An aspartate lies on a β-strand of the target, a polyketide cyclase/dehydrase and lipid transport protein from Janibacter melonis, placing a negative charge among hydrophobic side chains and beside a helix rich in basic residues. A 67-residue helical minibinder was modelled against this site. All complexes and binding outcomes were computed, not measured.

Target: MRVGRVDVVDDTFVRGAAEDVRAALDARGLPDPGATGWPRGCGVGEVEDRGPKGVRWVSTGRLVGSMEIWLEPVPGGTLVHHYVRGTGRHPWRSPATLARDHTVGWKRLVHEVKDEIEGRAQSAG

Starting binder: QRDEEYLAEREFTRLIRRYLRAARTGDPRAAELRREVRARARRSRRTFRVLGDDDYFAHLMARFRAA

Co-folded model of the target and the binder:
């Protein structure tokens, strides 16, 4: 078992209101990995729902500790923050690899939210 | 195929956050970090553009310049 500290700090700008960002996250079932598959290999423990400010939760499984999505209103939109503070636990992946893969999964998901809210079509046709 | 761009965006964002902290606290490494941000900014802008994060890049650079 490979075990070690995982700290993730990420922010993404979305040109939209925090309430709309929160609704888009809710529509995807976050923080429950359910249909999204994110966070990979993690379970959701206790959840603190902060309404339009975001959500914090206890993570279990591959990344044990706390996770947060914080929605900060800023001029022109919302700065979407994601934090992980915990321990990686995996049979053959390092904590650094777990942090990297977690961040990539998050970026894919939050950019889907960004595209939805900003009305950016992925099909150019 | 966007995985590399996401990681590159994160690296640049972390570099700026490191600089902003150093500038705020009077850390003597602030000048070196400032040069690193300036040296990487042009290339990083292209990464942010590919990801649709131009507004975020502008936000980060505004904070960088204000520090």
């Amino acid at each position: 078992m490979r075990v070690g500290r995982v700290d993730v700090v990420d922010d993404t700008f979305v040109r939209g209101a925090a309430e709309d960002v929160r609704a888009a996250l809710d529509a995807r079932g976050l923080p429950d990995p359910g249909a999204t598959g994110w966070p990979r290999g993690c379970g959701v423990g206790e959840v603190e729902d902060r309404g339009p400010k975001g959500v914090r939760w206890v993570s279990t499984g591959r990344l044990v500790g706390s996770m947060e999505i914080w929605l900060e209103p800023v001029p022109g939109g919302t700065l979407v923050h994601h934090y992980v503070r915990g321990t990686g636990r995996h049979p053959w992946r390092s904590p650094a690899t777990l942090a990297r893969d977690h961040t990539v999964g998050w970026k894919r998901l939050v950019h889907e939210v960004k595209d939805e809210i900003e009305g950016r079509a992925q099909s150019a046709g | 195929q966007r995985d590399e761009e996401y990681l590159a965006e994160r690296e640049f964002t972390r570099l700026i956050r490191r600089y902003l902290r150093a500038a705020r606290t009077g850390d003597p490494r602030a000048a070196e970090l400032r040069r690193e941000v300036r040296a990487r900014a042009r290339r990083s802008r292209r990464t942010f553009r590919v990801l649709g994060d131009d507004d975020y890049f502008a936000h980060l650079m505004a904070r960088f310049r204000a520090a």

Each mutant was made from, and compared with, the best sequence so far, called the working design.

## Mutant 1

Tyr56→Leu replaced a binder tyrosine that hydrogen-bonded to that aspartate, Asp11, and packed against it and target Phe13 and Leu79. The mutant was predicted to associate far less readily, and had no reliable pose. In this sequence, the ring or its hydroxyl probably helped to anchor the binder.

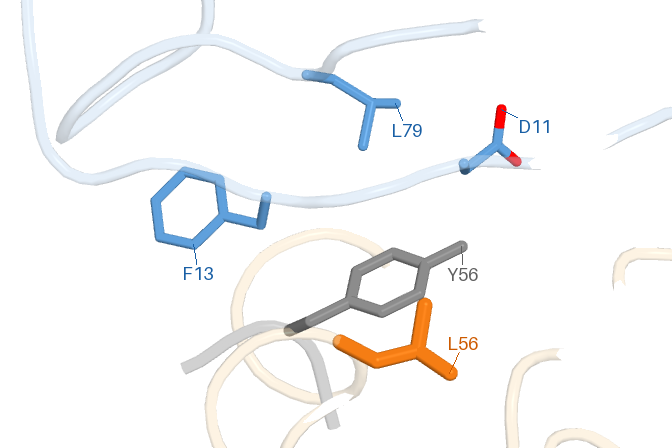
Tyr56→Leu, with the old side chain gray, the new one orange, and target Asp11, Phe13 and Leu79 blue. Throughout, dashed lines are the polar contacts of just the one model drawn; the description keeps to bonds found in a majority of the models.

## Mutant 2

Glu9→Gln neutralized the salt-bridge partner of target Lys107. With glutamine in place, predicted binding was better, and the substitution was kept. The amide hydrogen-bonded to Lys107, and the backbone of binder Gly52 gained a hydrogen bond to target Lys114, which together may have outweighed the lost charge pair.

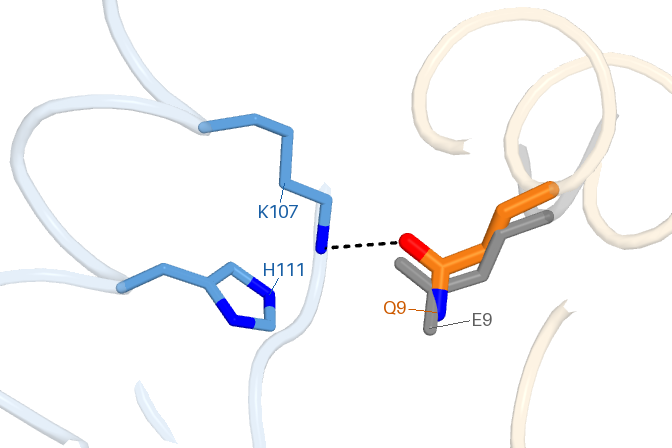
Glu9→Gln beside target Lys107 and His111.

## Mutant 3

Leu7→Tyr enlarged a side chain resting on target Arg100 and Val104. When it was introduced, modelled binding weakened sharply. No dependable complex emerged, perhaps because the ring was too bulky.

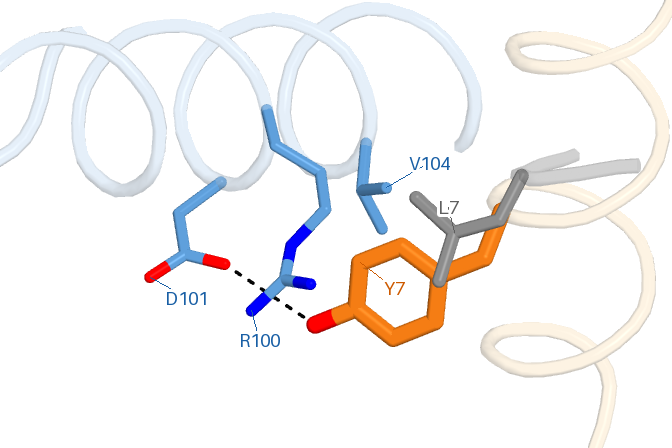
Leu7→Tyr with target Arg100, Asp101 and Val104.

## Mutant 4

Leu51→Asp put a charge on the binder's second helix, where leucine grazed target His111 and Lys114. Predicted binding worsened greatly, and the pose became uncertain. Such slight contacts do not explain the loss.

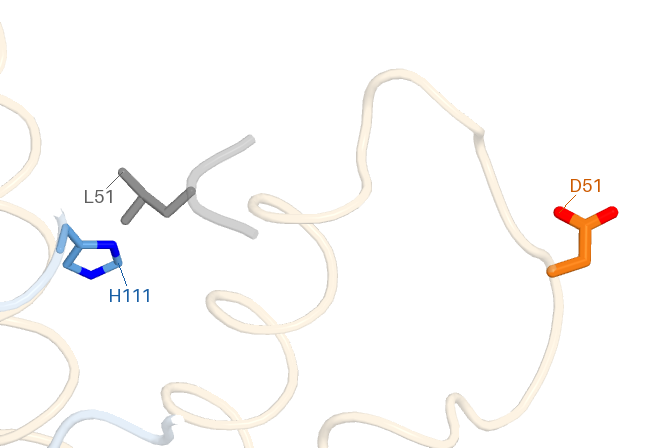
Leu51→Asp, superimposed on the earlier pose, near target His111.

## Mutant 5

Arg2→Glu/Arg17→Gln/Asp55→Leu changed three charged binder residues. Arg2 had no steady partner; Arg17 packed on target Val9, hydrogen-bonded to its backbone and paired with Asp11; Asp55 touched target Phe13 and paired with Arg15. This sequence was predicted to bind far more loosely, with no clear placement. Losing both salt bridges was a possible cause.

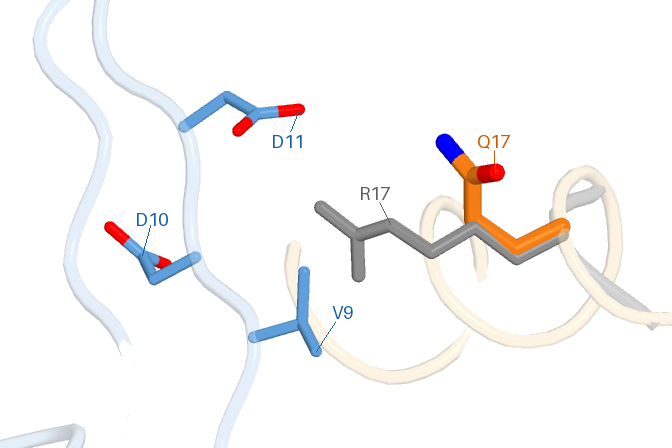
Arg17→Gln, laid over the earlier pose, with target Val9, Asp10 and Asp11.

## Mutant 6

Asp3→Ile/Arg17→Asn/Gly52→Tyr altered the same arginine, the loop glycine bonded to target Lys114, and an aspartate that touched target Val104 and paired with Arg108. Following these substitutions, the binder was expected to bind much less tightly. It could not be placed reliably, possibly through lost charge pairs or a strained loop.

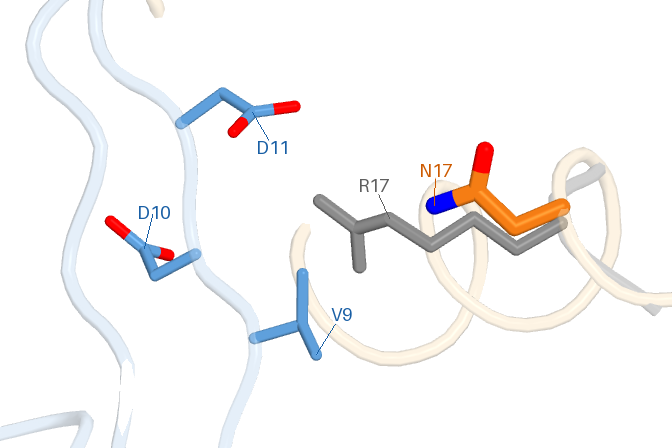
Arg17→Asn, overlaid on the earlier pose, beside target Val9, Asp10 and Asp11.

## Mutant 7

Leu51→Asn placed a neutral amide at the fringe of target His111 and Lys114. The mutant was computed to associate far less readily and lacked a settled pose. Since aspartate fared similarly, the hydrophobic leucine may have supported the binder's own fold.

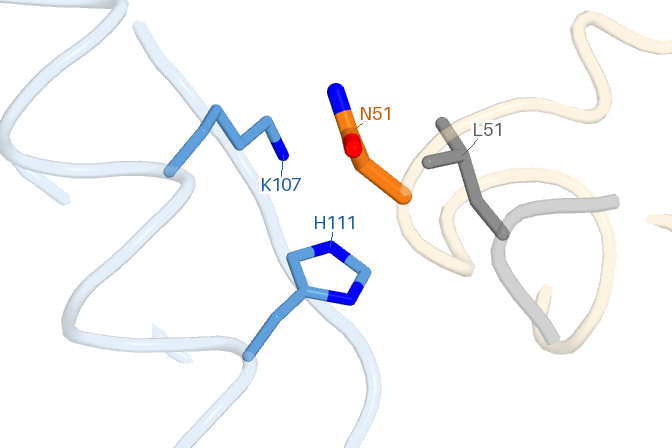
Leu51→Asn near target Lys107 and His111.

## Mutant 8

Arg2→Asn/Asp3→Gln/Asp55→Leu replaced an unengaged arginine and the acidic partners of target Arg108 and Arg15. With these in place, predicted binding was much worse. The pose was doubtful, plausibly because neither glutamine nor leucine can form a salt bridge.

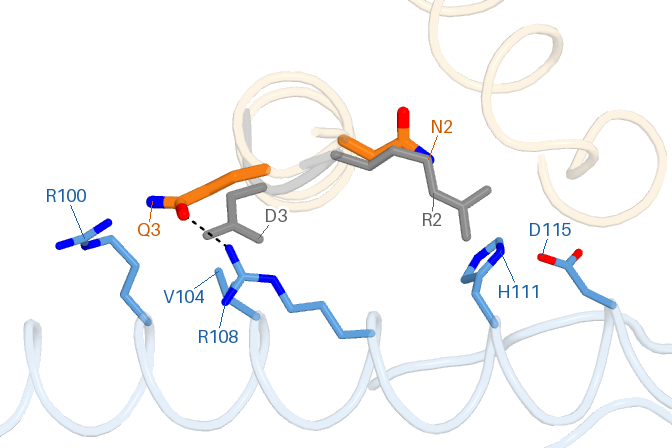
Arg2→Asn/Asp3→Gln with target residues including Val104, Arg108 and His111.

## Mutant 9

Asp53→Gln lengthened and neutralized a residue that hydrogen-bonded to target His111 and paired with Lys114. Once it was introduced, modelled binding improved, and it joined the working design. Gln53 packed on target Thr12 and hydrogen-bonded to the Phe13 backbone, although binder Gln9 lost its bond to Lys107. Reaching the strand apparently repaid these losses.

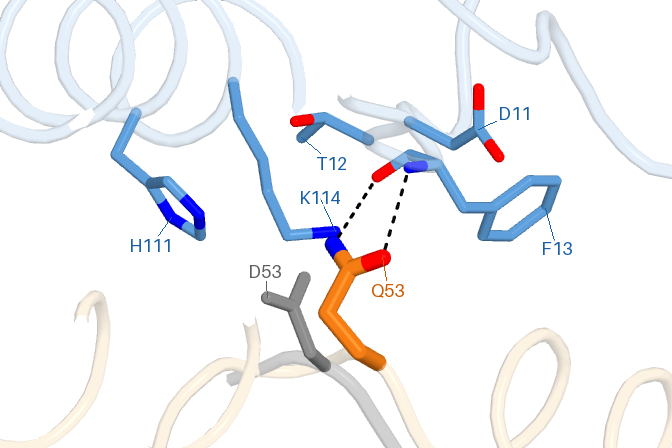
Asp53→Gln among target Thr12, Phe13, His111 and Lys114.

## Mutant 10

Tyr6→Trp/Leu7→Val/Tyr56→Lys changed three packing residues. Tyr6 lay against target Lys107, Arg108 and His111, Leu7 against Arg100 and Val104, and Tyr56 against Asp11 and Leu79. Computed binding worsened severely, leaving no trustworthy pose. Disrupted packing was likely, though no single substitution could be blamed.

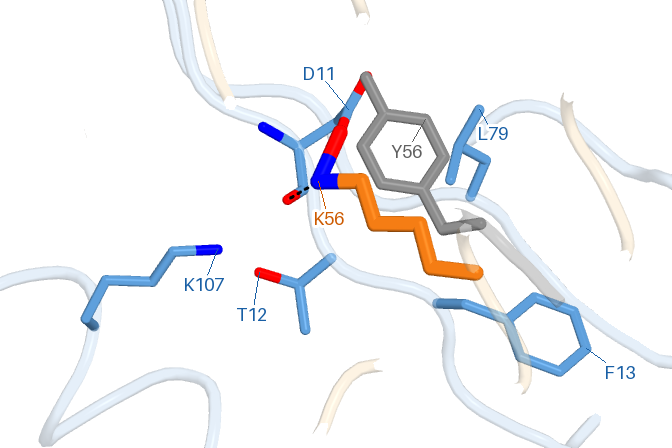
Tyr56→Lys with target residues including Asp11, Phe13 and Leu79.

## Mutant 11

Asp3→Met/Tyr6→Glu replaced two binder residues that met target Arg108. The sequence containing them was predicted to bind far more loosely. Its position was unresolved, suggesting that a new acid near the basic helix could not replace both ring and salt bridge.

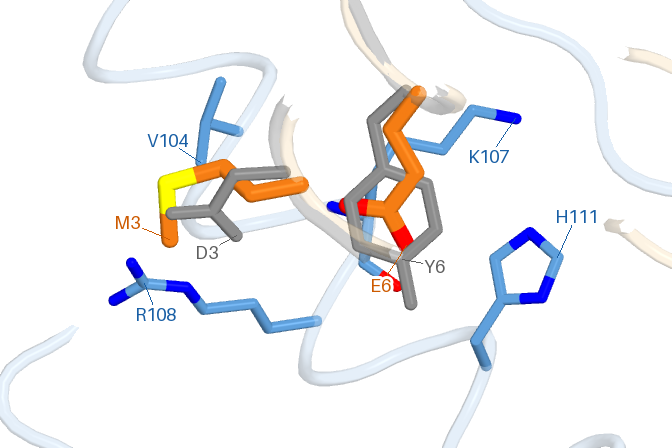
Asp3→Met/Tyr6→Glu, superimposed on the earlier pose, with target Val104, Lys107, Arg108 and His111.

## Mutant 12

Arg17→Val/Tyr56→Trp exchanged two polar partners of target Asp11. Afterward, the binder was expected to bind much less tightly, and no convincing complex formed. Valine cannot hydrogen-bond through its side chain, and tryptophan may have crowded the strand.

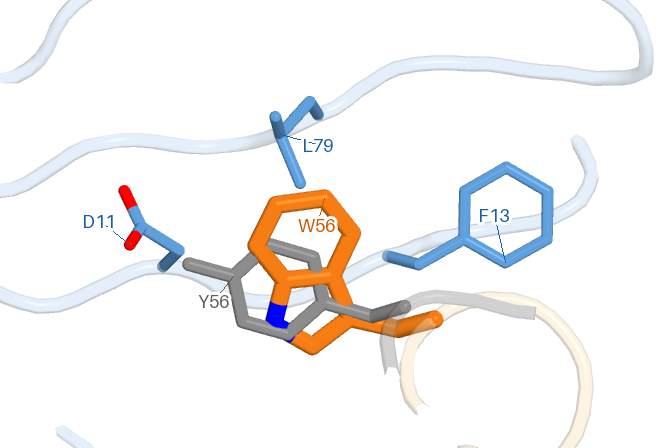
Tyr56→Trp beside target Asp11, Phe13 and Leu79.

## Mutant 13

Arg40→Ala/Asp55→Glu changed an arginine without lasting target contacts and an aspartate that by now only paired with target Arg15. The mutant was predicted to associate more readily, and both substitutions were retained. Glu55 kept the salt bridge and packed on target Phe13, while Ala40 remained unengaged. Glutamate's extra reach may have helped, but it was not tested alone.

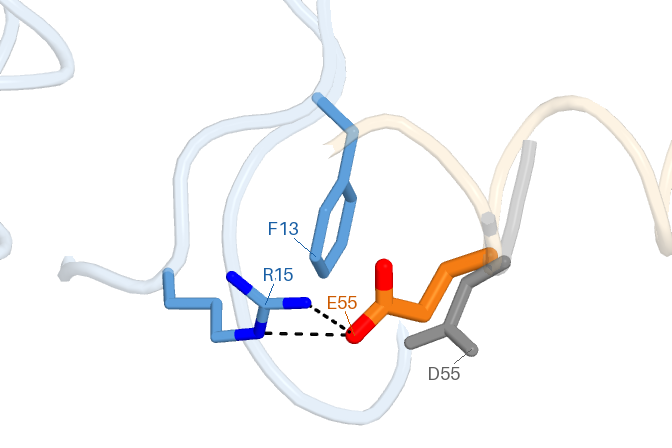
Asp55→Glu with target Phe13 and Arg15.

## Mutant 14

Asp3→Trp/Leu7→Ile altered both binder residues lying on target Val104. With the pair in place, modelled binding was far worse and the pose unreliable. The bridge to target Arg108 was no longer possible, and β-branched isoleucine may have fitted poorly.

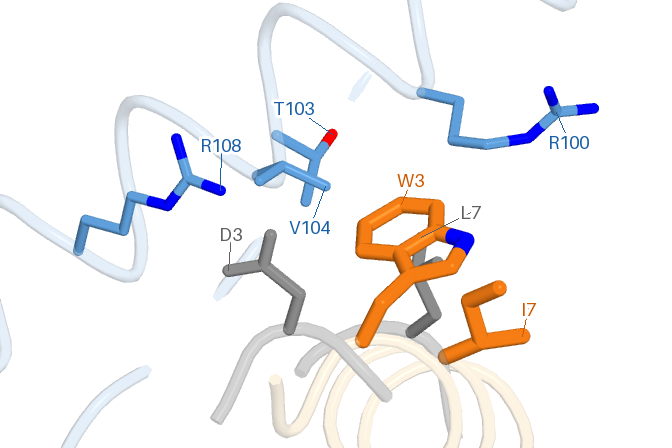
Asp3→Trp/Leu7→Ile near target Arg100, Thr103, Val104 and Arg108.

## Mutant 15

Tyr6→Val/Arg17→Asn/Glu55→Asn shortened side chains that met, respectively, the target's helix, its Val9 and Asp11, and its Phe13 and Arg15. When these were introduced, predicted binding weakened greatly. No secure pose remained, probably because several patches were disturbed at once.

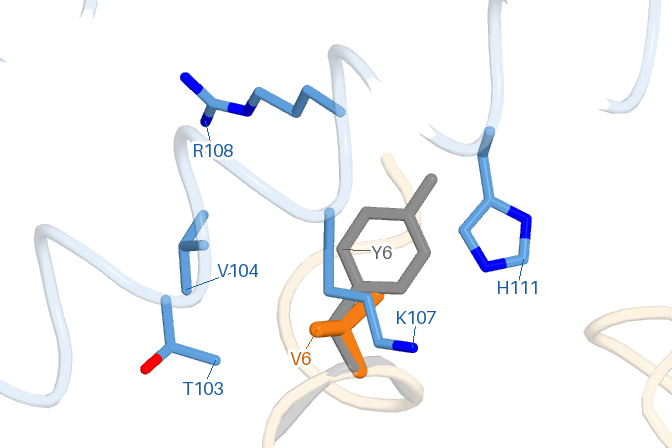
Tyr6→Val, laid over the earlier pose, with target residues including Lys107, Arg108 and His111.

## Mutant 16

Tyr56→Leu recurred in the current working design, where the tyrosine hydrogen-bonded to target Asp11 and packed on it and Leu79. Predicted binding improved, and leucine was kept.

Leu56 packed on Asp11. Binder His59 now met target Leu79, Arg10 shifted from target Arg100 to Ala99, and Gln9 regained its bond to target Lys107. Binder Arg17 lost its bond to the Val9 backbone, and Leu51 its packing on His111. The contrast with mutant 1 suggests that the intervening substitutions let the interface resettle around a smaller side chain.

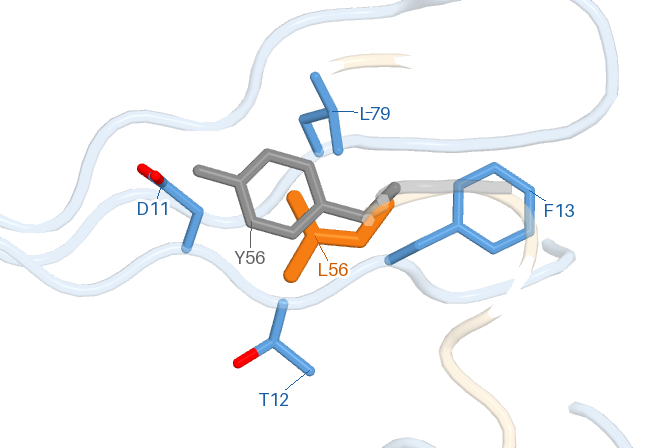
Tyr56→Leu with target Asp11, Thr12, Phe13 and Leu79.

## Mutant 17

Thr13→Ile/Arg17→His/His59→Ile replaced a threonine that brushed target Val9 and Asp11, an arginine resting on Val9, and a histidine on Leu79. This sequence was predicted to bind more tightly and was adopted.

His17 still packed on Val9 and hydrogen-bonded to Asp11, Ile59 met target Val74, and Ile13 stayed peripheral. Binder Arg63 gained a salt bridge to target Glu72, while Gln9 lost a bond to the Asp11 backbone. Wider coverage of the sheet may explain the gain, which cannot be assigned to one substitution.

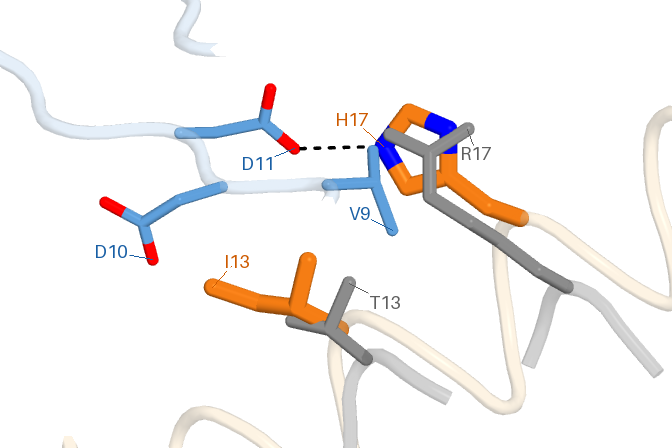
Thr13→Ile/Arg17→His beside target Val9, Asp10 and Asp11.

## What the target favors

Mutant 17 was the best design overall, with a confidently modelled interface and far better predicted binding than the start. It carried Glu9→Gln/Thr13→Ile/Arg17→His/Arg40→Ala/Asp53→Gln/Asp55→Glu/Tyr56→Leu/His59→Ile.

Final binder: QRDEEYLAQREFIRLIHRYLRAARTGDPRAAELRREVRAAARRSRRTFRVLGQDELFAILMARFRAA

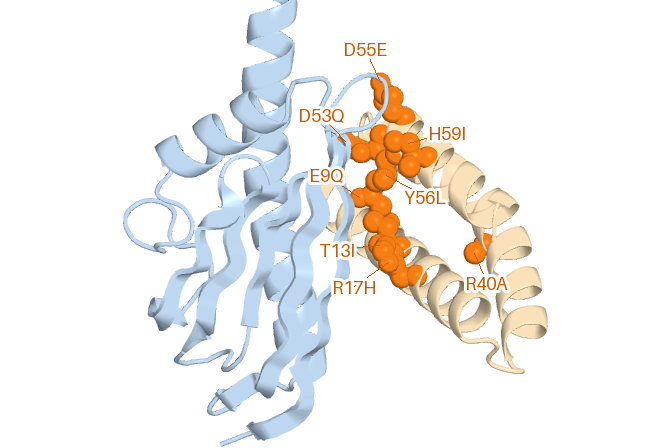
The final complex, with the target pale blue, the binder pale orange and substituted side chains as orange spheres.

Along the target's basic helix, the predictions favored an acid at binder position 3 for Arg108, tyrosine at 6 and leucine at 7 for packing, and a neutral amide at 9 for Lys107. Across the sheet and adjoining loops, they favored a hydrogen-bond donor at 17 that reaches Asp11, glutamine at 53 for the Phe13 backbone, and an acid at 55 for Arg15. Aliphatic residues at 56 and 59 and an arginine at 63 completed the interface, although leucine at 56 helped only after other changes.

The predictions argued against tyrosine at 7 and small polar residues at 51. Every mutant that gave up Asp3, Tyr6 or the acid at 55 also fared far worse, though those losses always came with other substitutions.